Client: The target is the TrmB N-terminal domain-containing protein from an unclassified Bathyarchaeota archaeon, possibly just one domain of it: MLYVKRGSGFCMPLSKFEALVLMALAREGPLTITGIRRHTGISPSAVYTAVRGLRVKGLVVEEQEKEFPFRRFITATEKGLKVAGLLRDVEKLLQGG

The starting binder is a nanobody: QVQLQESGGGSVQAGGSLRLSCVASGSNIYFYRMDWYRQAPGKQRELVAGILGRTITTYGDFVKGRFTISRDNAKNTVYLQMDSLKPEDTAVYYCAAVKNLFSKGNPDYWGHGTQVTVSS

Predicted structure:
Amino acid sequence: MLYVKRGSGFCMPLSKFEALVLMALAREGPLTITGIRRHTGISPSAVYTAVRGLRVKGLVVEEQEKEFPFRRFITATEKGLKVAGLLRDVEKLLQGG
Amino acid sequence: QVQLQESGGGSVQAGGSLRLSCVASGSNIYFYRMDWYRQAPGKQRELVAGILGRTITTYGDFVKGRFTISRDNAKNTVYLQMDSLKPEDTAVYYCAAVKNLFSKGNPDYWGHGTQVTVSS
């Protein structure tokens, strides 16, 4: 979990599950809720909660297909993709850097 | 705002293979559904293949497993691997980008096209 300075203090920017979901979306592109579960291995309720948190933070959006089968996809925003890139950079530095 | 440039076209004997590439500039292809279309003389453009994200693909019925679309977001590039080519595959092939990821509508941006010619 990374800490980000905000105003006069530090706060937790993302939960573990939010980071996992965001990284999956950055790597894979748009995914349905089922697709997110498959790529992250976390429970359906944890996926739902993580997606909601990411959406509130402006890191993902939800879009629905205009035609059959009308699947609902979660997609990283431009901000989300940038955050995912920074998380990947932190991982690289911690592993061997 | 997105510019698309195809390459890899050419002449090949029936049964041969070609790999088309489409390099995008001006925007990250992550945010687009990327398509390949083709147009033979006197015919309308028809969808060959489309890709959303890394793995969500669609193919025209005529492809019958012979072509594979893929993308490399790090290189901002989309590919069309074309195997078991037939003379009826002769056409200009166009790369296209769709802003509304989940729309059936026409692509918003088009490349200039690359000629593929398949001899019998």

How does it sit?

Consultant: Numbering runs sequentially along each chain, with no antibody scheme. In CDR1, Tyr30 and Phe31 lie against a patch including target Leu25, Ala76 and Leu81. CDR2 meets target Glu28, Pro30 and Phe73, while CDR3 follows the stretch from Glu63 to Glu67. All structures and outcomes here are computed predictions, not laboratory measurements.

Client: Binder Arg54 has a salt bridge and a backbone hydrogen bond with target Glu28. What does Arg54→Phe do?

Consultant: It is expected to hurt badly. No reliable binding arrangement emerges, plausibly because phenylalanine cannot pair with that helix's acidic side chain.

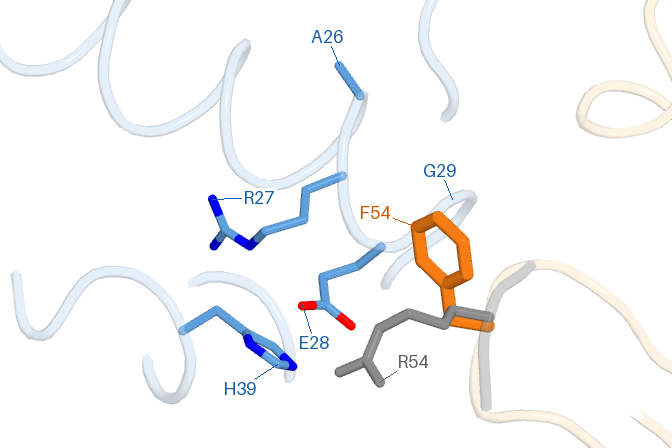
Arg54→Phe overlaid on the earlier pose near target Glu28, with the old side chain gray, the new orange and target residues blue. Only one of the repeated predictions is pictured each time, with dashes for its possible hydrogen bonds; only those that persist from model to model count as bonds in the text.

Client: Binder Phe31 rests against target Thr77, Glu78 and Leu81. How about Phe31→His?

Consultant: The prediction is essentially unchanged. The nanobody sits differently, however, with histidine hydrogen-bonding to the backbone of target Pro30, so the two rings aren't necessarily interchangeable. Phe31 stays.

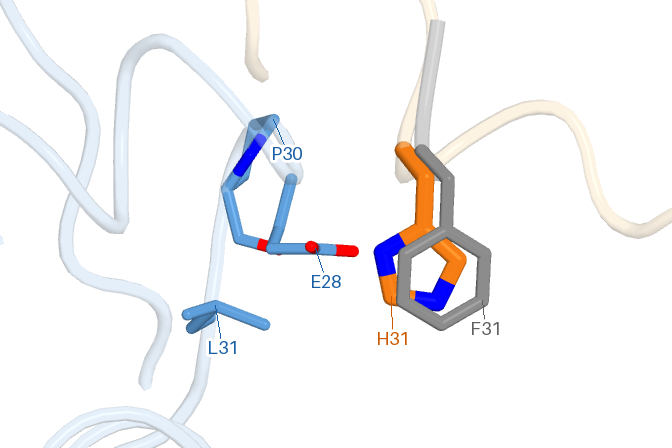
Phe31→His near target Glu28, Pro30 and Leu31, with the old binder overlaid on the new pose.

Client: And Thr58→Lys in CDR2, where threonine makes no lasting target contact?

Consultant: That is expected to help, and it becomes the baseline. Lysine makes no lasting contact either, so the contacts don't explain the gain.

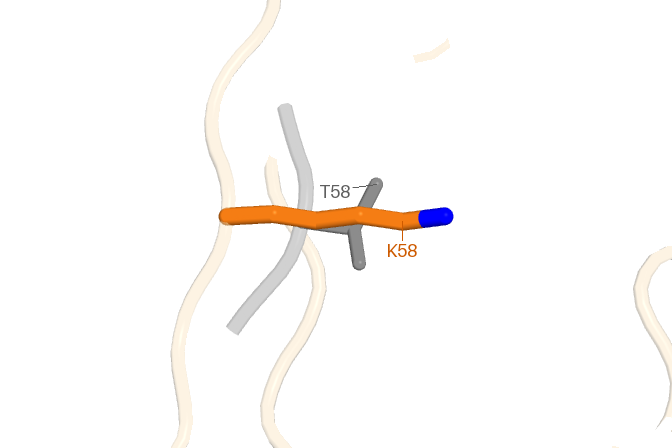
Thr58→Lys, with no target residue close enough to show.

Client: In CDR3, Leu101 only grazes target Pro30, Glu63 and Thr75. What about Leu101→Glu?

Consultant: Expect it to hurt severely. The model finds no convincing placement, probably because the new negative charge would face Glu63.

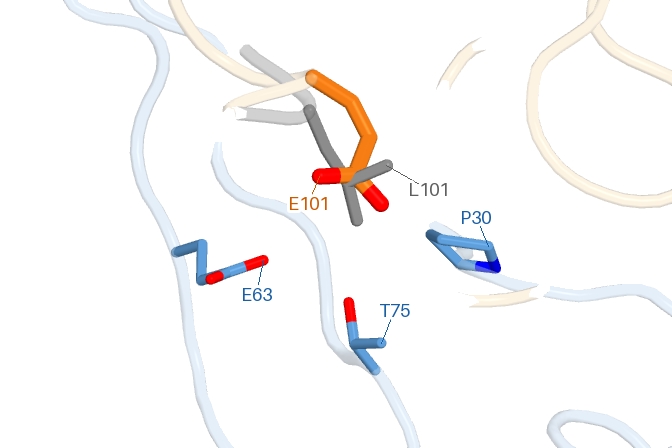
Leu101→Glu overlaid on the earlier pose beside target Pro30, Glu63 and Thr75.

Client: Binder Ile56 leans on target Phe73. Does Ile56→Met change anything?

Consultant: It is expected to help and joins Lys58 in the baseline. Methionine meets the same ring, and its flexible, unbranched chain may fit there more comfortably.

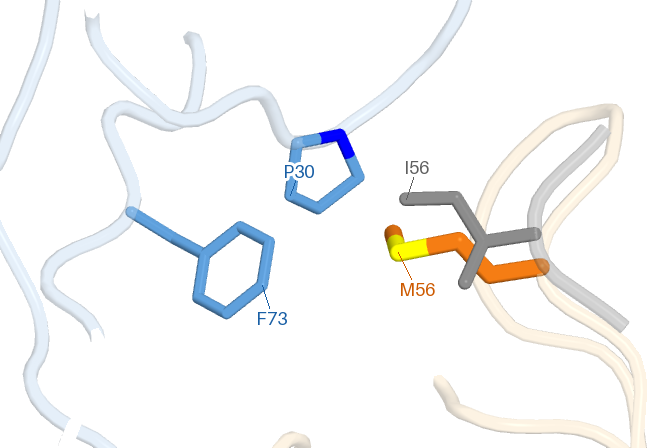
Ile56→Met beside target Pro30 and Phe73.

Client: What if that methionine against Phe73 changes again, with Met56→Lys?

Consultant: The predicted effect is neutral, so Met56 remains. Lysine trades the ring contact for a hydrogen bond to the backbone of target Pro30, which may compensate.

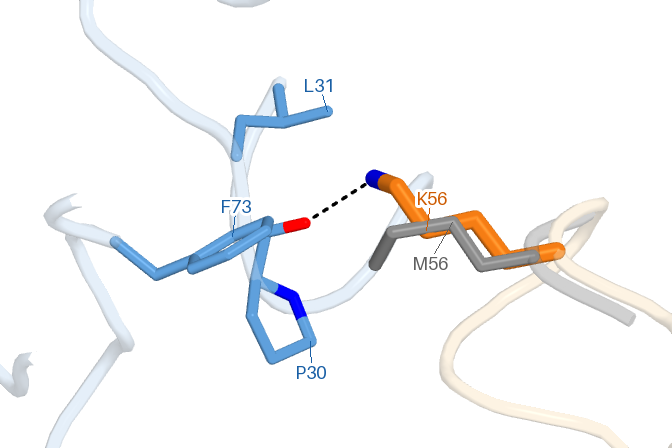
Met56→Lys near target Pro30, Leu31 and Phe73.

Client: Gly53 in CDR2 brushes target Glu28, Gly29 and Pro30. How does Gly53→Pro fare?

Consultant: It is expected to hurt greatly, leaving no dependable complex. Proline adds bulk and restricts the backbone, either of which could disturb this close approach.

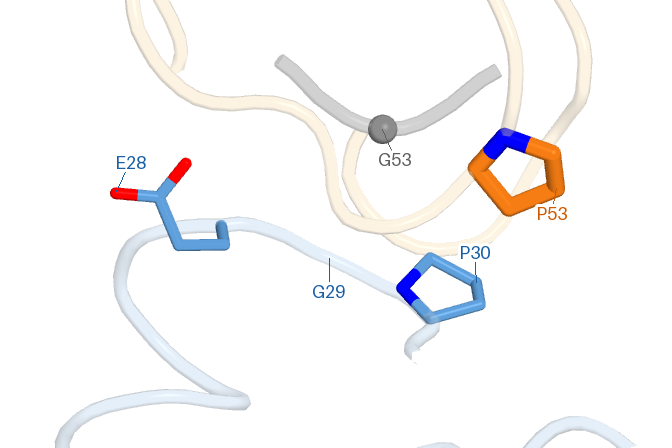
Gly53→Pro overlaid on the earlier pose near target Glu28, Gly29 and Pro30.

Client: Next door, binder Leu52 makes only glancing contact with target Pro30. And Leu52→Met?

Consultant: No real difference is expected. Methionine nestles more fully against Pro30, apparently without benefit, and the baseline keeps leucine.

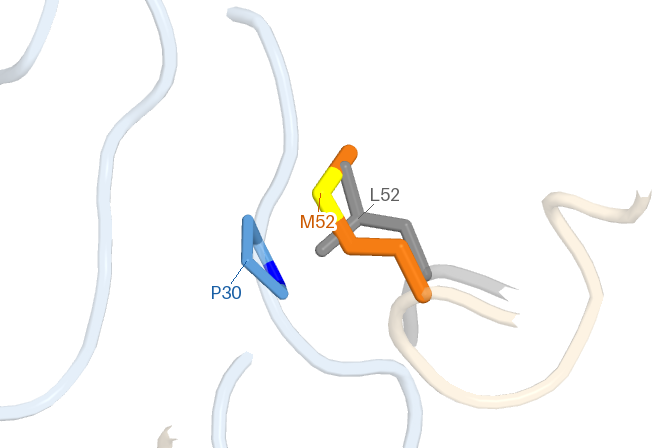
Leu52→Met beside target Pro30.

Client: What about Gly53→Ala, where the binder skims target Glu28 through Pro30?

Consultant: That is expected to hurt. Alanine presses against target Gly29, and binder Tyr30 gains contact with Pro30. Even so, a methyl group may crowd this spot, or the loop may need glycine's backbone freedom.

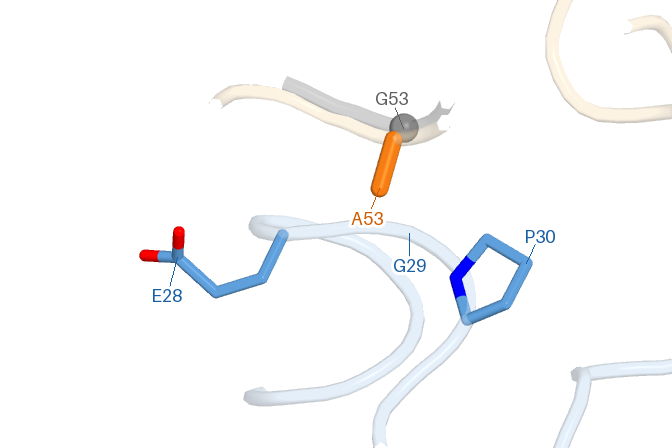
Gly53→Ala beside target Glu28, Gly29 and Pro30.

Client: Binder Met56 lies against target Phe73. What happens with Met56→Phe?

Consultant: The replacement is expected to hurt. The two rings do touch, but a rigid aromatic group probably adapts less well here than methionine or lysine.

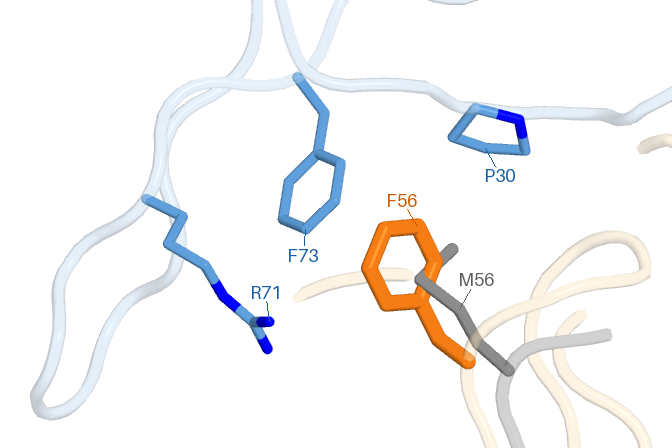
Met56→Phe near target Pro30, Arg71 and Phe73.

Client: Lys104 in CDR3 forms a salt bridge with target Glu67. How does Lys104→Asn compare?

Consultant: The predictions come out about level, and lysine stays. Asparagine still touches Glu67 and hydrogen-bonds to it, suggesting that a neutral polar partner suffices at this loop.

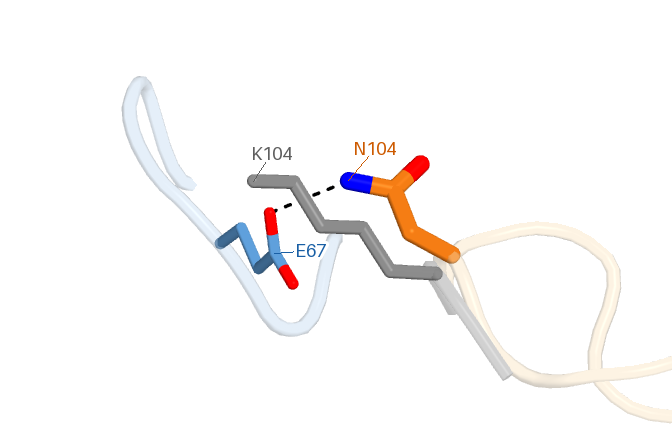
Lys104→Asn beside target Glu67.

Client: And Gly53→Lys, at the glycine lightly touching target Glu28, Gly29 and Pro30?

Consultant: It is expected to hurt heavily, with no credible docked arrangement. Although Glu28 offers an opposite charge, the proline and alanine variants also suggest that this position accepts side chains poorly.

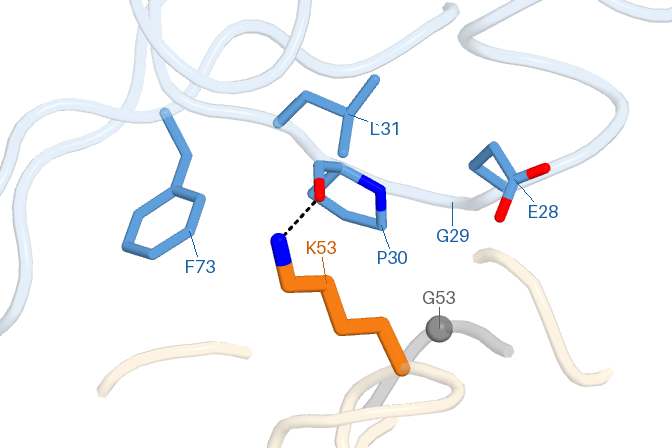
Gly53→Lys overlaid on the earlier pose near target Glu28, Gly29 and Pro30.

Client: Binder Leu101 has just its faint contacts with target Pro30, Glu63 and Thr75. What does Leu101→Arg do?

Consultant: This variant is expected to help greatly and becomes the baseline. Arginine forms a salt bridge with Glu63 and both touches and hydrogen-bonds to Thr75. Its reach and charge probably suit these strand residues, consistent with glutamate's poor showing.

The binder's other contacts shift too. Tyr30 trades packing against Thr75 for a hydrogen bond, Ser103 meets target Lys66, and Lys104 swaps its Glu67 salt bridge for a backbone hydrogen bond.

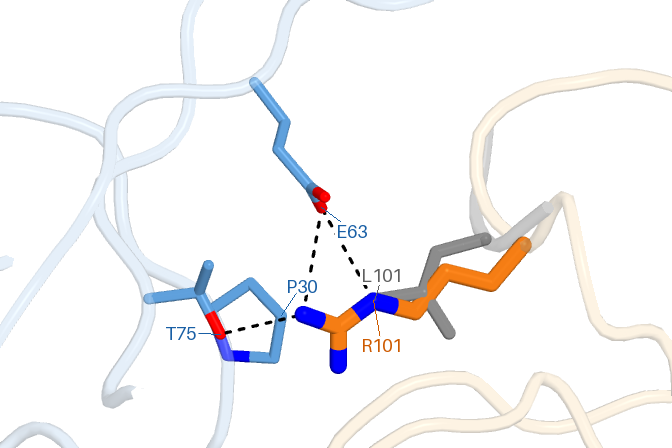
Leu101→Arg beside target Pro30, Glu63 and Thr75.

Client: Binder Phe31 still lies on target Thr77, Glu78 and Leu81. What about Phe31→Tyr?

Consultant: It is expected to hurt. Tyrosine hydrogen-bonds to the backbone of Ala76, Thr77 and Glu78 and still touches Glu78 and Leu81, but binder Tyr30 loses its hydrogen bond to Thr75. Accommodating the hydroxyl may nudge CDR1 out of its best fit.

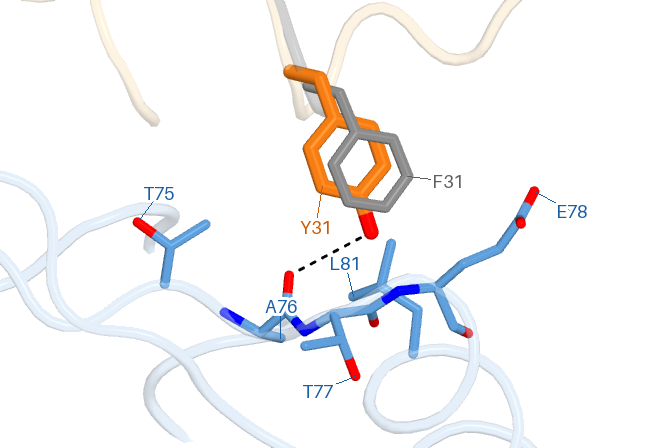
Phe31→Tyr beside target Ala76, Thr77, Glu78 and Leu81.

Client: Binder Tyr30 contacts target Leu25, Ala26, Gly29, Ala76 and Leu81, hydrogen-bonding to Thr75 and the backbones of Leu25 and Ala76. How about Tyr30→Gly?

Consultant: Expect that to hurt substantially. Glycine keeps no stable contact. CDR3 also loses the Arg101 bond to Thr75, the Ser103 contact and the Lys104 backbone bond, though the Glu67 salt bridge returns. Tyrosine likely anchors the wider interface.

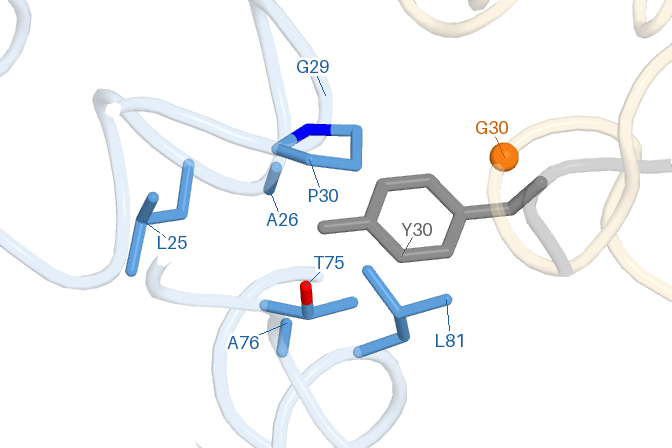
Tyr30→Gly near target Leu25, Ala26, Thr75, Ala76 and Leu81.

Client: Binder Arg101 engages target Glu63 and Thr75. What follows from Arg101→Asn?

Consultant: It is expected to hurt sharply. Asparagine merely grazes target Pro30, and the contacts that Tyr30, Ser103 and Lys104 gained alongside arginine disappear. Polarity alone seems insufficient without length and positive charge.

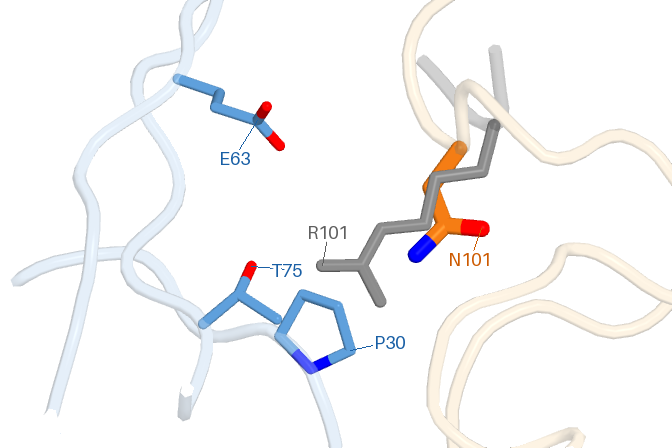
Arg101→Asn near target Pro30, Glu63 and Thr75.

Client: And Leu52→Phe, where the binder's leucine just brushes target Pro30?

Consultant: That is expected to hurt. Phenylalanine reaches both Pro30 and target Phe73, but its ring may be too bulky where leucine and methionine fit.

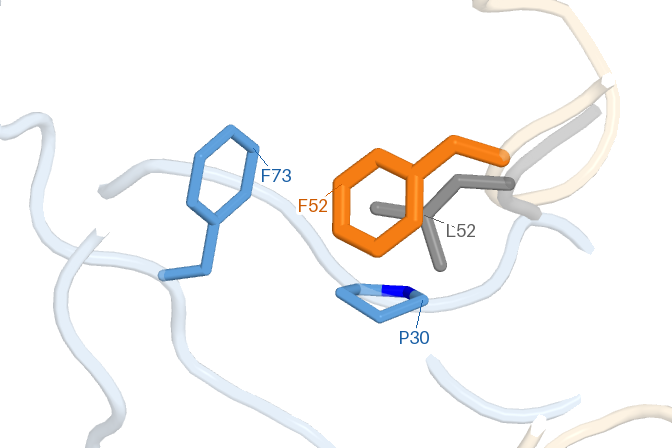
Leu52→Phe beside target Pro30 and Phe73.

Client: Which design comes out best overall?

Consultant: The one carrying Ile56→Met + Thr58→Lys + Leu101→Arg, which has a confidently modelled interface and is predicted to bind far better than the start: QVQLQESGGGSVQAGGSLRLSCVASGSNIYFYRMDWYRQAPGKQRELVAGILGRTMTKYGDFVKGRFTISRDNAKNTVYLQMDSLKPEDTAVYYCAAVKNRFSKGNPDYWGHGTQVTVSS

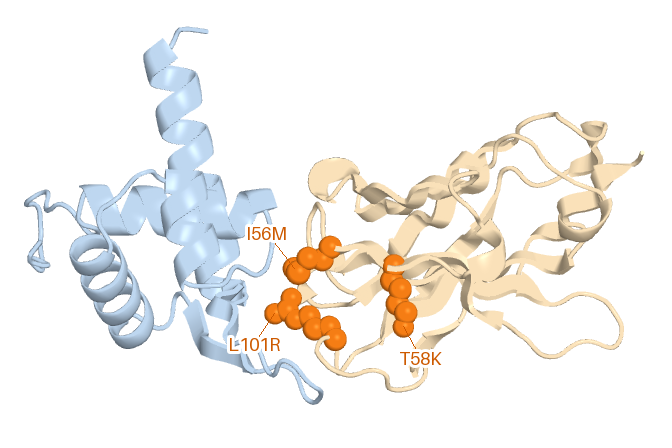
The final complex, with the target pale blue, the binder pale orange and the side chains changed from the start as orange spheres.

Client: So what does this target want from a binder?

Consultant: The predictions favor three anchors on the binder: Tyr30, combining ring packing with hydrogen bonds around target Leu25 and Ala76; Arg54, paired with Glu28; and Arg101, reaching Glu63 and Thr75. Binder Phe31 covers target Leu81, and Phe102, never varied, lies against Pro30, Glu63, Glu65 and Phe73.

They also favor glycine at binder position 53, leucine or methionine at 52, and a flexible methionine or lysine at 56. Lysine at 58 helps for unclear reasons, while 104 accepts lysine or asparagine.

They argue against stripping away an anchor, an acidic or short polar residue at 101, tyrosine at 31, phenylalanine at 52 or 56, and added bulk at 53. Extra contacts alone do not reliably improve predicted binding.